Scientist: What kind of surface does the nanobody cover on this target, a Mor transcription activator domain-containing protein from Pasteurellaceae?

The target sequence is MLSFKEFAYAFQSSVQEAEALGLKGEELSSKALKTFQFKCGGLNLYIPKWKSSHQTSDRDKAIIEEFNGINHTELAKKYGLSVQWIYSILRKSKKKQEKAQNETH

The starting nanobody is EVQLQASGGGFVQPGGSLRLSCAASGYRIRLFPVGWFRQAPGKEREFVSAILATEEGTTYYADSVKGRFTISRDNSKNTVYLQMNSLRAEDTATYYCAPGRFRGGKFHPGNFDYWGQGTQVTVSS

A model of the two together, with the target as the first chain:
């Protein structure tokens, strides 16, 4: 069975290899697919569902970086979120940092 | 964890030949480009050769080894080879292999910490 990590790397590498051959546009995508099929043909792969609910989004990272201690309402307006949602993002970020510090001694 | 182990080194006279092997465990080399690097004592690690994982198996070589070294891949044995002919004293080094990506005209190896110890090639009278 092919792991999803192996699959993702093989797919990305197939695109890069097609670029290395000088291909562009539709020729690039067609070659990348052919190369990927050559690499992985006949292997079993489980494709997990997208895990957006377990990932820190680029939006949330930007909010954390822009937070200055008092700008909750401004962040809520800027990103189109409730103020409660802003507090939630910041609370989760602070708790994660405290866990990492406690684990490192 | 990707682990590649280079082997087949030894002592050889100038003009001689050696064939190095790069055997993989924990992953399938047919999925990735593979490259050879070498490092002599007191010198920086240098690129030697790479082979793509495409059907054509496109190969790349450093100028210092073109025409003398041949890289090849055998996916059924999960192994990449480096045939070294017409060896010279300046080819003396520890040889390493690694998976990676080939982009921007260069081979970019993966995490070097897991390449193993390499194999010594010594060319002298």
């Amino acid at each position: 069975m092919l792991s999803f990590k192996e699959f993702a790397y093989a797919f990305q590498s197939s695109v890069q290899e097609a670029e290395a051959l000088g291909l562009k546009g539709e020729e690039l995508s067609s070659k990348a697919l052919k190369t990927f099929q050559f690499k992985c043909g006949g292997l079993n792969l489980y494709i997990p569902k997208w895990k957006s609910s377990h990932q820190t989004s680029d939006r949330d990272k930007a909010i954390i970086e822009e937070f200055n201690g008092i700008n909750h309402t401004e962040l809520a307006k800027k990103y189109g979120l409730s103020v409660q949602w802003i507090y939630s993002i910041l609370r989760k970020s602070k708790k994660k940092q405290e866990k990492a510090q406690n684990e490192t001694h | 964890e990707v682990q590649l182990q280079a082997s087949g080194g030894g002592f050889v006279q100038p003009g001689g030949s050696l064939r190095l092997s790069c055997a993989a465990s924990g992953y399938r080399i047919r999925l990735f480009p593979v490259g050879w690097f070498r490092q002599a004592p007191g010198k920086e690690r240098e690129f030697v050769s790479a082979i793509l994982a495409t059907e054509e198996g496109t190969t790349y070589y450093a100028d210092s080894v073109k025409g003398r070294f041949t890289i090849s891949r055998d996916n059924s044995k999960n192994t990449v080879y480096l045939q070294m002919n017409s060896l010279r004293a300046e080819d003396t080094a520890t040889y390493y292999c690694a998976p990676g990506r080939f982009r921007g005209g260069k081979f970019h190896p993966g995490n070097f910490d897991y390449w193993g110890q390499g194999t010594q090639v010594t060319v002298s009278s």

Colleague: It is mostly helical, mixing hydrophobic, polar and charged side chains. Every structure and outcome here is a computed prediction, with no experimental check. Numbering runs sequentially along each chain, without an antibody scheme, and all mutations are in the binder.

Scientist: The first design combines Arg28Tyr in CDR1 with Thr54Arg and Thr58Tyr in CDR2. What do the original residues touch?

Colleague: That is unknown, because the starting nanobody has no reliable placement on the target. The design ranks worse than the start and is also unplaced, so contacts offer no explanation.

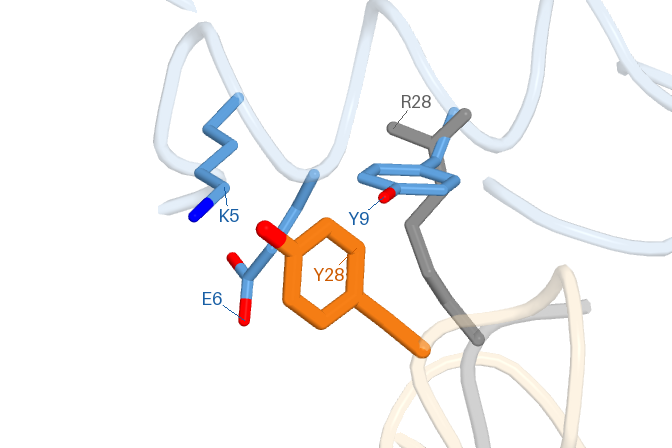
Arg28Tyr near target Lys5, Glu6 and Tyr9, with the old binder overlaid on the new pose, the old side chain gray, the new one orange and target residues blue. These views use one predicted model apiece and draw its polar contacts as dashes; the text counts only contacts that most of the models share.

Scientist: What about Phe32His in CDR1, again from the unplaced start?

Colleague: It scores above the start and becomes the running best. A defined binding mode appears, with His32 lying against target Tyr9 and hydrogen bonding to it. Histidine keeps a flat ring but adds polar nitrogens, which plausibly suits a tyrosine partner.

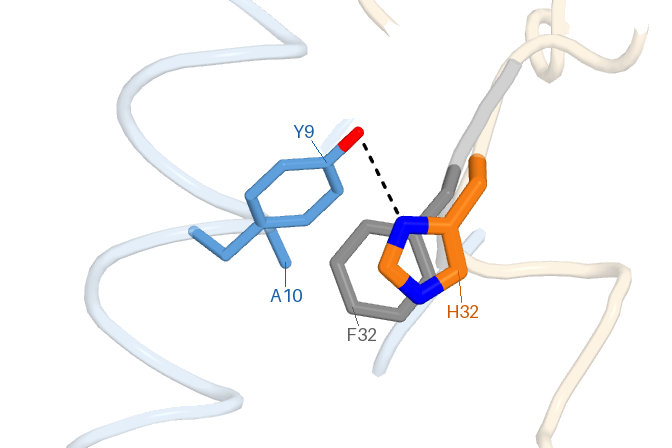
Phe32His beside target Tyr9 and Ala10.

Scientist: Next come Glu55Tyr and Glu56Trp in CDR2, with Arg101Phe in CDR3.

Colleague: Glu55 rests on target Phe38, Glu56 forms a salt bridge with target Lys31, and Arg101 lies against target Tyr9 while hydrogen bonding to Gln12. The design is far inferior by the score, and its placement becomes uncertain. Aromatic rings cannot replace that charge pairing, though no single mutation can be blamed.

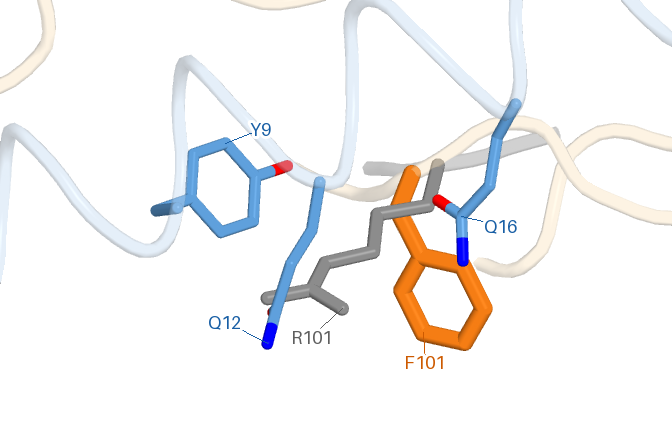
Arg101Phe overlaid on the earlier pose, near target Tyr9, Gln12 and Gln16.

Scientist: And Arg30Trp with Glu55Asp and Glu56Val?

Colleague: Arg30, in CDR1, hydrogen bonds to the backbone of target Lys39, while the glutamates meet target Phe38 and Lys31. This ranks worse than the running best, with no dependable pose. Giving up the salt bridge or arginine's long reach may contribute.

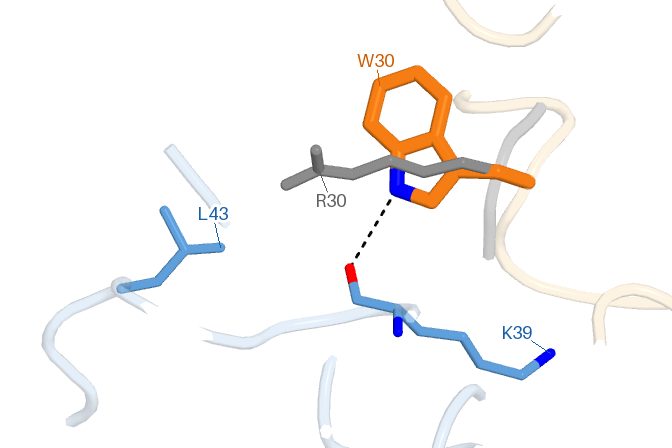
Arg30Trp near target Lys39 and Leu43.

Scientist: How does Arg28Tyr fare alongside Pro33Ala?

Colleague: In the running best, Arg28 hydrogen bonds to the backbone of target Met1 and pairs with Glu6, and Pro33 sits against target Glu17. The pair is computed to be unfavorable, leaving the binder unplaced. Losing proline's rigidity could loosen CDR1, but the two effects are not separated.

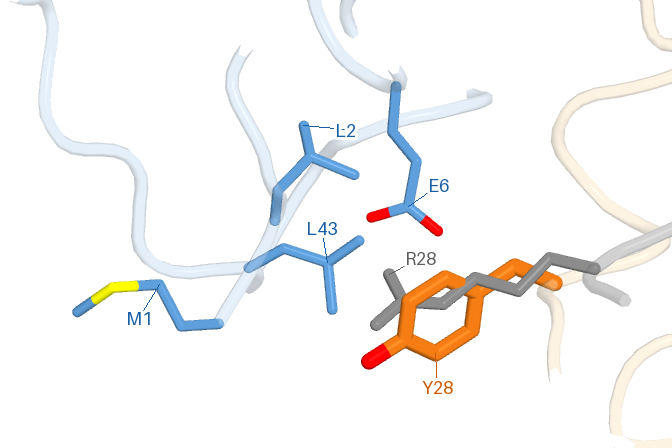
Arg28Tyr near target Met1, Leu2, Glu6 and Leu43.

Scientist: What happens with Thr54Ser alone?

Colleague: Thr54 nestles against target Glu17 and Thr35. Serine scores below it, and the pose is no longer well defined. Since the hydroxyl remains, threonine's methyl group probably matters, by filling space or steadying the loop.

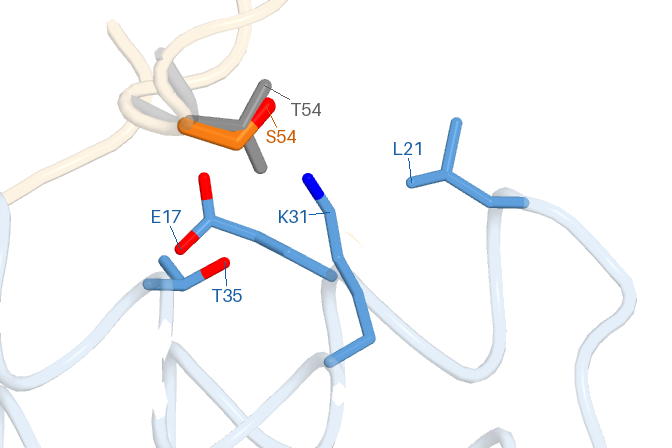
Thr54Ser overlaid on the earlier pose, among target Glu17, Leu21, Lys31 and Thr35.

Scientist: Suppose His32Phe comes with Leu52Lys and Glu55Pro.

Colleague: His32 has its hydrogen bond to target Tyr9, Leu52 in CDR2 touches target Glu17 and Leu21, and Glu55 touches target Phe38. The calculation disfavors this design and finds no settled pose. Undoing the histidine might be enough, although a charge beside target Leu21 may also cost something.

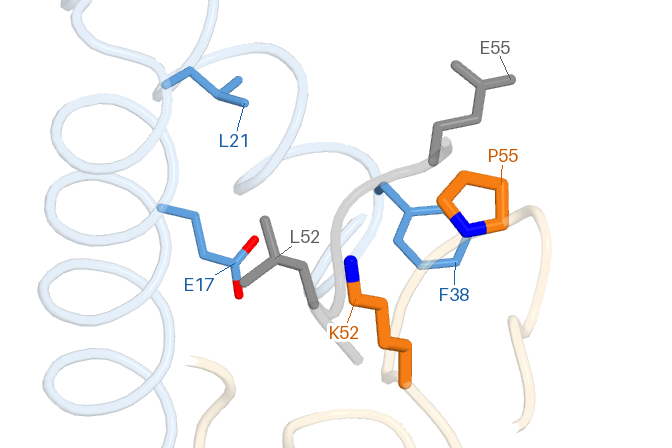
Glu55Pro and Leu52Lys with target Glu17, Leu21 and Phe38.

Scientist: Now take Arg28Tyr, Leu52Met and Asn111Asp.

Colleague: Arg28 engages target Met1 and Glu6, Leu52 covers target Glu17 and Leu21, and Asn111 in CDR3 has no lasting contact. The design ranks far better, and all three mutations enter the running best. Tyr28 and binder Leu31 now lean on target Leu2, while Met52 adds target Ala20 to its partners. Asp111 makes no steady contact, and binder Tyr60 loses a hydrogen bond to the backbone of target Ala20. Broader hydrophobic packing is a plausible reason, but the credit belongs to the set.

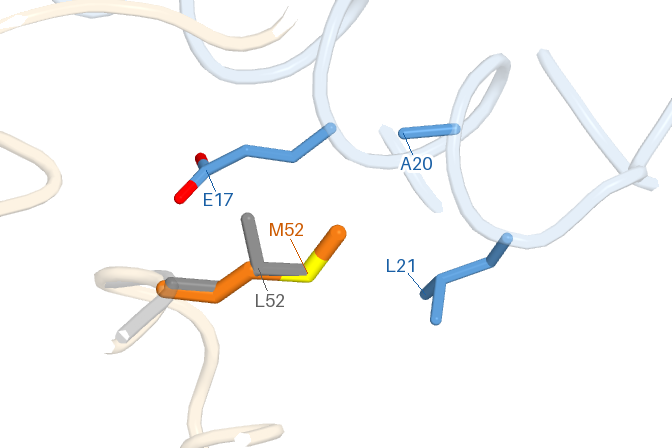
Leu52Met against target Glu17, Ala20 and Leu21.

Scientist: What of His32Asp, together with Gly100Trp and Arg103Gly in CDR3?

Colleague: His32 lies against target Tyr9, Gly100 grazes that ring, and Arg103 just reaches target Gln16. The result is inferior by the score. Asp32 stays on Tyr9, Trp100 meets target Glu17 and Ala20, and Gly103 loses touch. The binder shifts, gaining contacts with target Glu6 and Ser13 while its Thr58 leaves target Leu21. Tryptophan's bulk may force a poorer fit despite the added contacts.

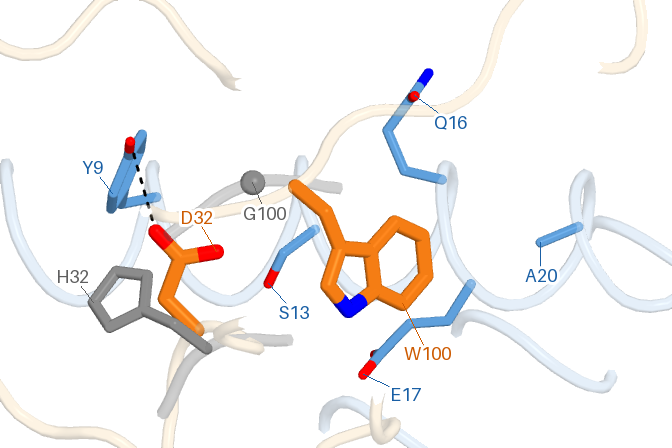
Gly100Trp and His32Asp near target Tyr9, Ser13, Gln16, Glu17 and Ala20, with the old binder overlaid on the new pose.

Scientist: How about Tyr28Met with Phe102Tyr?

Colleague: Tyr28 rests on target Leu2, and Phe102 in CDR3 on target Ala20. This scores far below the running best, and no trustworthy placement remains. An added hydroxyl may suit the nonpolar Ala20 patch poorly, but the change at 28 could also be responsible.

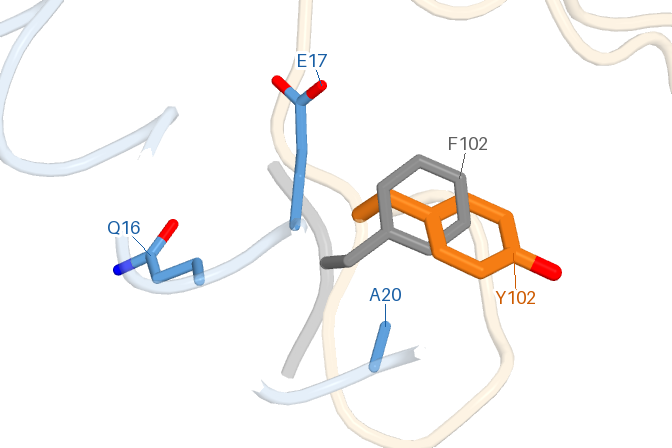
Phe102Tyr near target Gln16, Glu17 and Ala20.

Scientist: And Gly105Arg by itself?

Colleague: Gly105, in CDR3, only brushes target Ala20. The mutation is computed to be unfavorable. Arginine makes the same faint contact, so the contacts do not explain the drop.

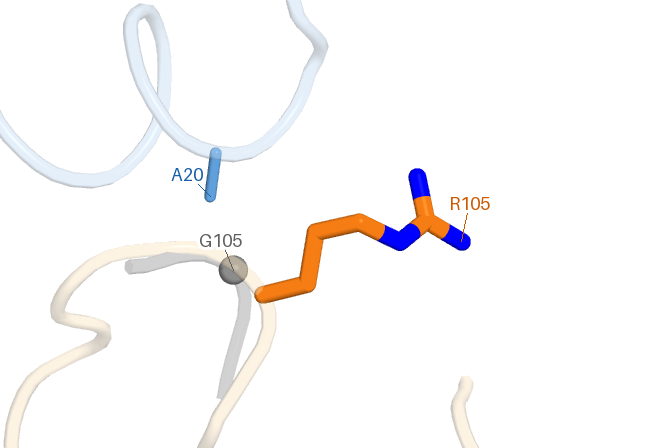
Gly105Arg beside target Ala20.

Scientist: What does Phe102Ile do to the spot where phenylalanine covers target Ala20?

Colleague: It ranks worse. Ile102 only skims target Gln16, Glu17 and Ala20, although binder Arg103 now settles against Gln16. Hydrophobicity alone seems insufficient, and a broad ring probably covers this patch better than a branched chain.

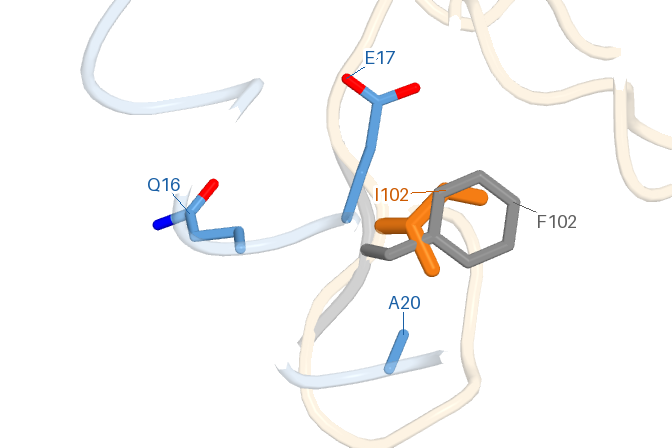
Phe102Ile near target Gln16, Glu17 and Ala20.

Scientist: Consider Pro33Arg, Thr54His and Glu56Tyr.

Colleague: Pro33 and Thr54 both meet target Glu17, Thr54 also touches target Thr35, and Glu56 pairs with target Lys31. The design is strongly disfavored by the calculation, and its pose is unresolved. Larger side chains may crowd Glu17, and tyrosine cannot form the salt bridge.

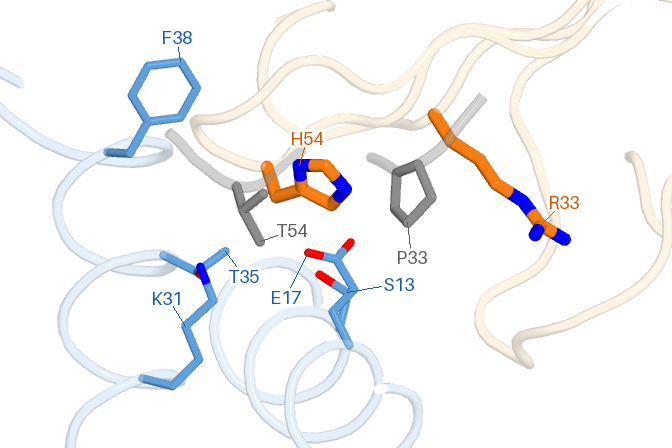
Thr54His and Pro33Arg among target Ser13, Glu17, Lys31, Thr35 and Phe38.

Scientist: Then there is Leu31Ile with Arg101Gly and Gly105Arg.

Colleague: Binder Leu31 contacts target Leu2, Ala10 and Lys39, with a backbone hydrogen bond to Lys39. Arg101 lies along target Tyr9 and Gln16, and Gly105 brushes target Ala20. The combination ranks far worse. Ile31 keeps Lys39 and the hydrogen bond but trades Leu2 and Ala10 for Glu6. Gly101 hardly reaches its partners, Arg105 remains marginal, and binder Ala53 gains target Lys39. Thinner packing probably adds to the cost Gly105Arg shows alone.

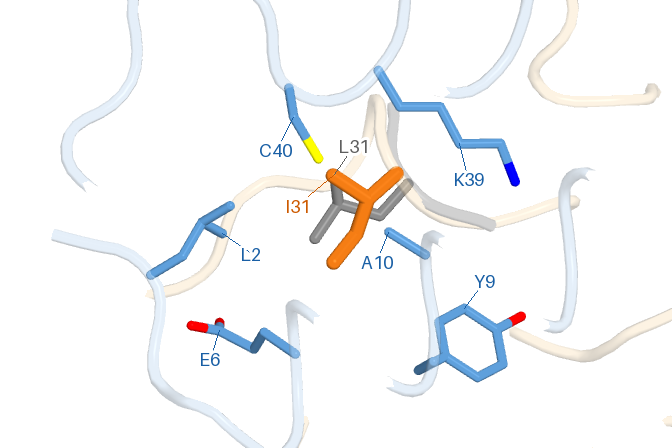
Leu31Ile among target Leu2, Glu6, Tyr9, Ala10, Lys39 and Cys40.

Scientist: What about the CDR1 neighbours Tyr27Gly and Tyr28Pro?

Colleague: Tyr27 has no persistent target contact, and Tyr28 sits on target Leu2. The pair is superior by the score and joins the running best. Gly27 lightly touches target Glu6, Pro28 keeps the Leu2 contact, and binder Leu31 gains target Tyr9. A flexible glycine beside a rigid proline may reshape the loop and seat Leu31 better, though neither mutation is seen alone.

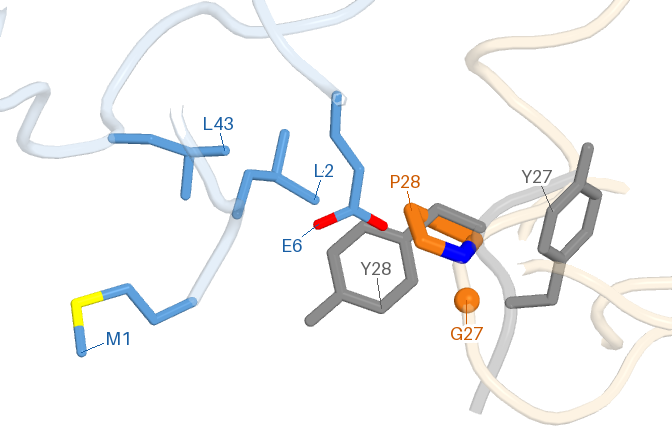
Tyr28Pro and Tyr27Gly near target Met1, Leu2, Glu6 and Leu43.

Scientist: And Gly105Thr with Gly110Glu, both in CDR3?

Colleague: Gly105 skims target Ala20, while Gly110 has no regular partner. The design scores about level with the running best, which stays. Thr105 and Glu110 only graze target Ala20 and Tyr9, respectively. Position 105 evidently need not be glycine, at least in this combination.

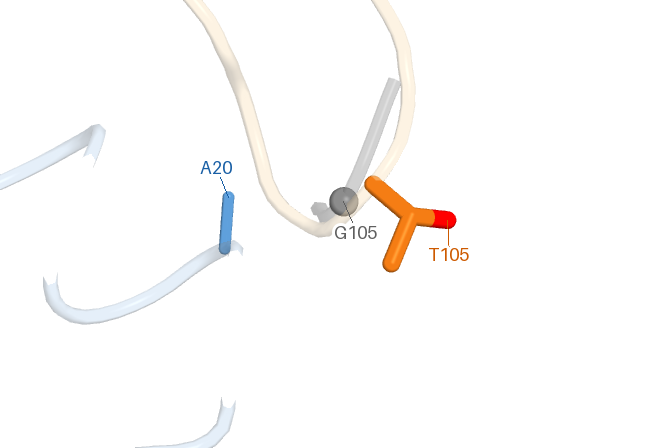
Gly105Thr beside target Ala20.

Scientist: How do Gly27Thr, Arg30Leu and Arg101Met fare together?

Colleague: Gly27 is just in reach of target Glu6, and Arg30 hydrogen bonds to the backbone of target Lys39. Arg101 lies on target Tyr9 and Gln16 and hydrogen bonds to Gln12. The design scores below the running best. Thr27 still grazes Glu6, Leu30 presses against target Phe38 and Lys39, and Met101 retains only Tyr9. Nonpolar packing apparently fails to repay the arginines' lost hydrogen bonds, though Thr27 may also constrain the loop.

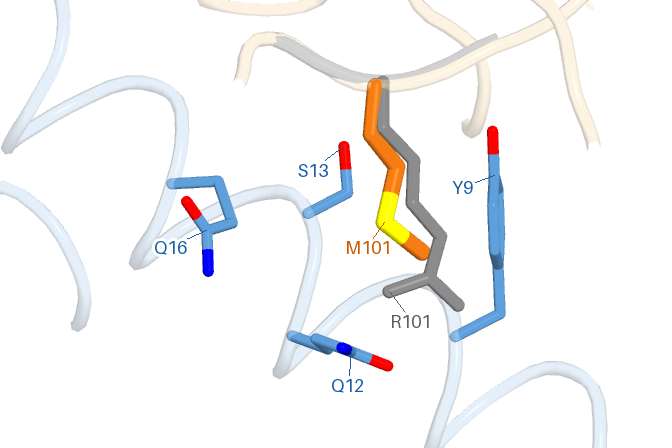
Arg101Met near target Tyr9, Gln12, Ser13 and Gln16.

Scientist: What about Gly110Glu alone, where glycine has no steady contact?

Colleague: The ranking is essentially unchanged, and the mutation is not kept. Glu110 again just brushes target Tyr9, suggesting a tolerant position at the interface's edge.

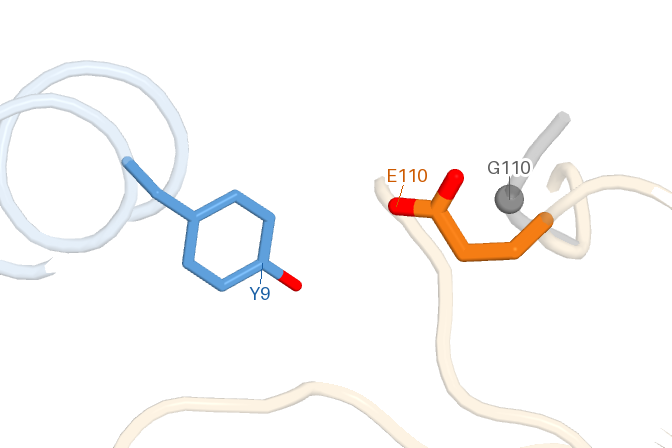
Gly110Glu beside target Tyr9.

Scientist: And Met52Gln with Glu55Pro?

Colleague: Met52 spans target Glu17, Ala20 and Leu21, and Glu55 rests on target Phe38. The calculation disfavors the pair. Gln52 stays against Glu17 and hydrogen bonds to its backbone, but gives up Ala20 and Leu21. Pro55 keeps Phe38, while binder Leu31 loses target Tyr9. The new bond probably does not offset the lost hydrophobic cover, although proline may also strain CDR2.

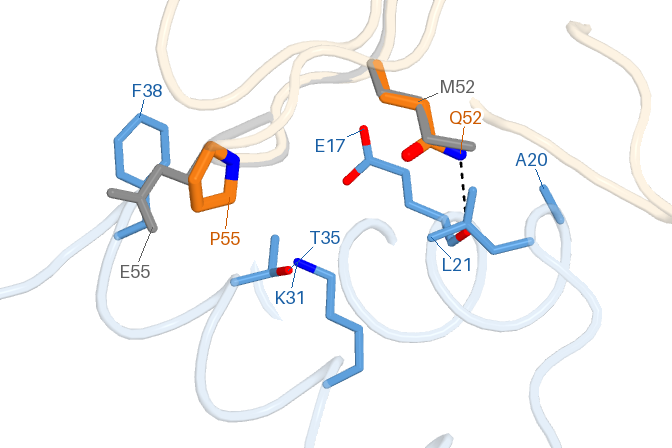
Met52Gln and Glu55Pro near target Glu17, Ala20, Leu21, Lys31, Thr35 and Phe38.

Scientist: Which design comes out best overall?

Colleague: The one carrying Tyr27Gly, Arg28Pro, Phe32His, Leu52Met and Asn111Asp. It ranks far better than the start, and its predicted interface is moderately confident.

Its sequence is EVQLQASGGGFVQPGGSLRLSCAASGGPIRLHPVGWFRQAPGKEREFVSAIMATEEGTTYYADSVKGRFTISRDNSKNTVYLQMNSLRAEDTATYYCAPGRFRGGKFHPGDFDYWGQGTQVTVSS

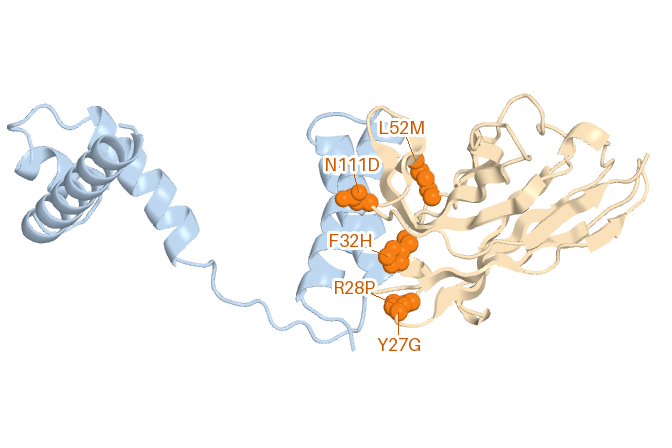
The final complex, with the target pale blue, the binder pale orange and side chains that differ from the start as orange spheres.

Scientist: So what does this target want from a binder?

Colleague: The predictions favor a binder built around target Tyr9, met by a polar ring at His32, the backbone of Gly100 and a long hydrogen-bonding side chain at Arg101, which also reaches target Gln12 and Gln16. They favor nonpolar cover from Pro28 and Leu31 on target Leu2, flexible Met52 across target Ala20 and Leu21, and aromatic Phe102 on target Ala20.

Around target Glu17, they favor compact Pro33 and Thr54, with a backbone hydrogen bond from Ala53. The preferred designs also keep Arg30 and the Leu31 backbone bonded to target Lys39, Glu55 against target Phe38, and acidic Glu56 opposite target Lys31.

The clearest things to avoid are serine at 54, isoleucine at 102 and arginine at 105, each disfavored alone. With less certainty, because the mutations come in groups, the predictions also argue against bulk at 33, 54 or 100, polar side chains at 52, and removing the charges at 30, 56 and 101.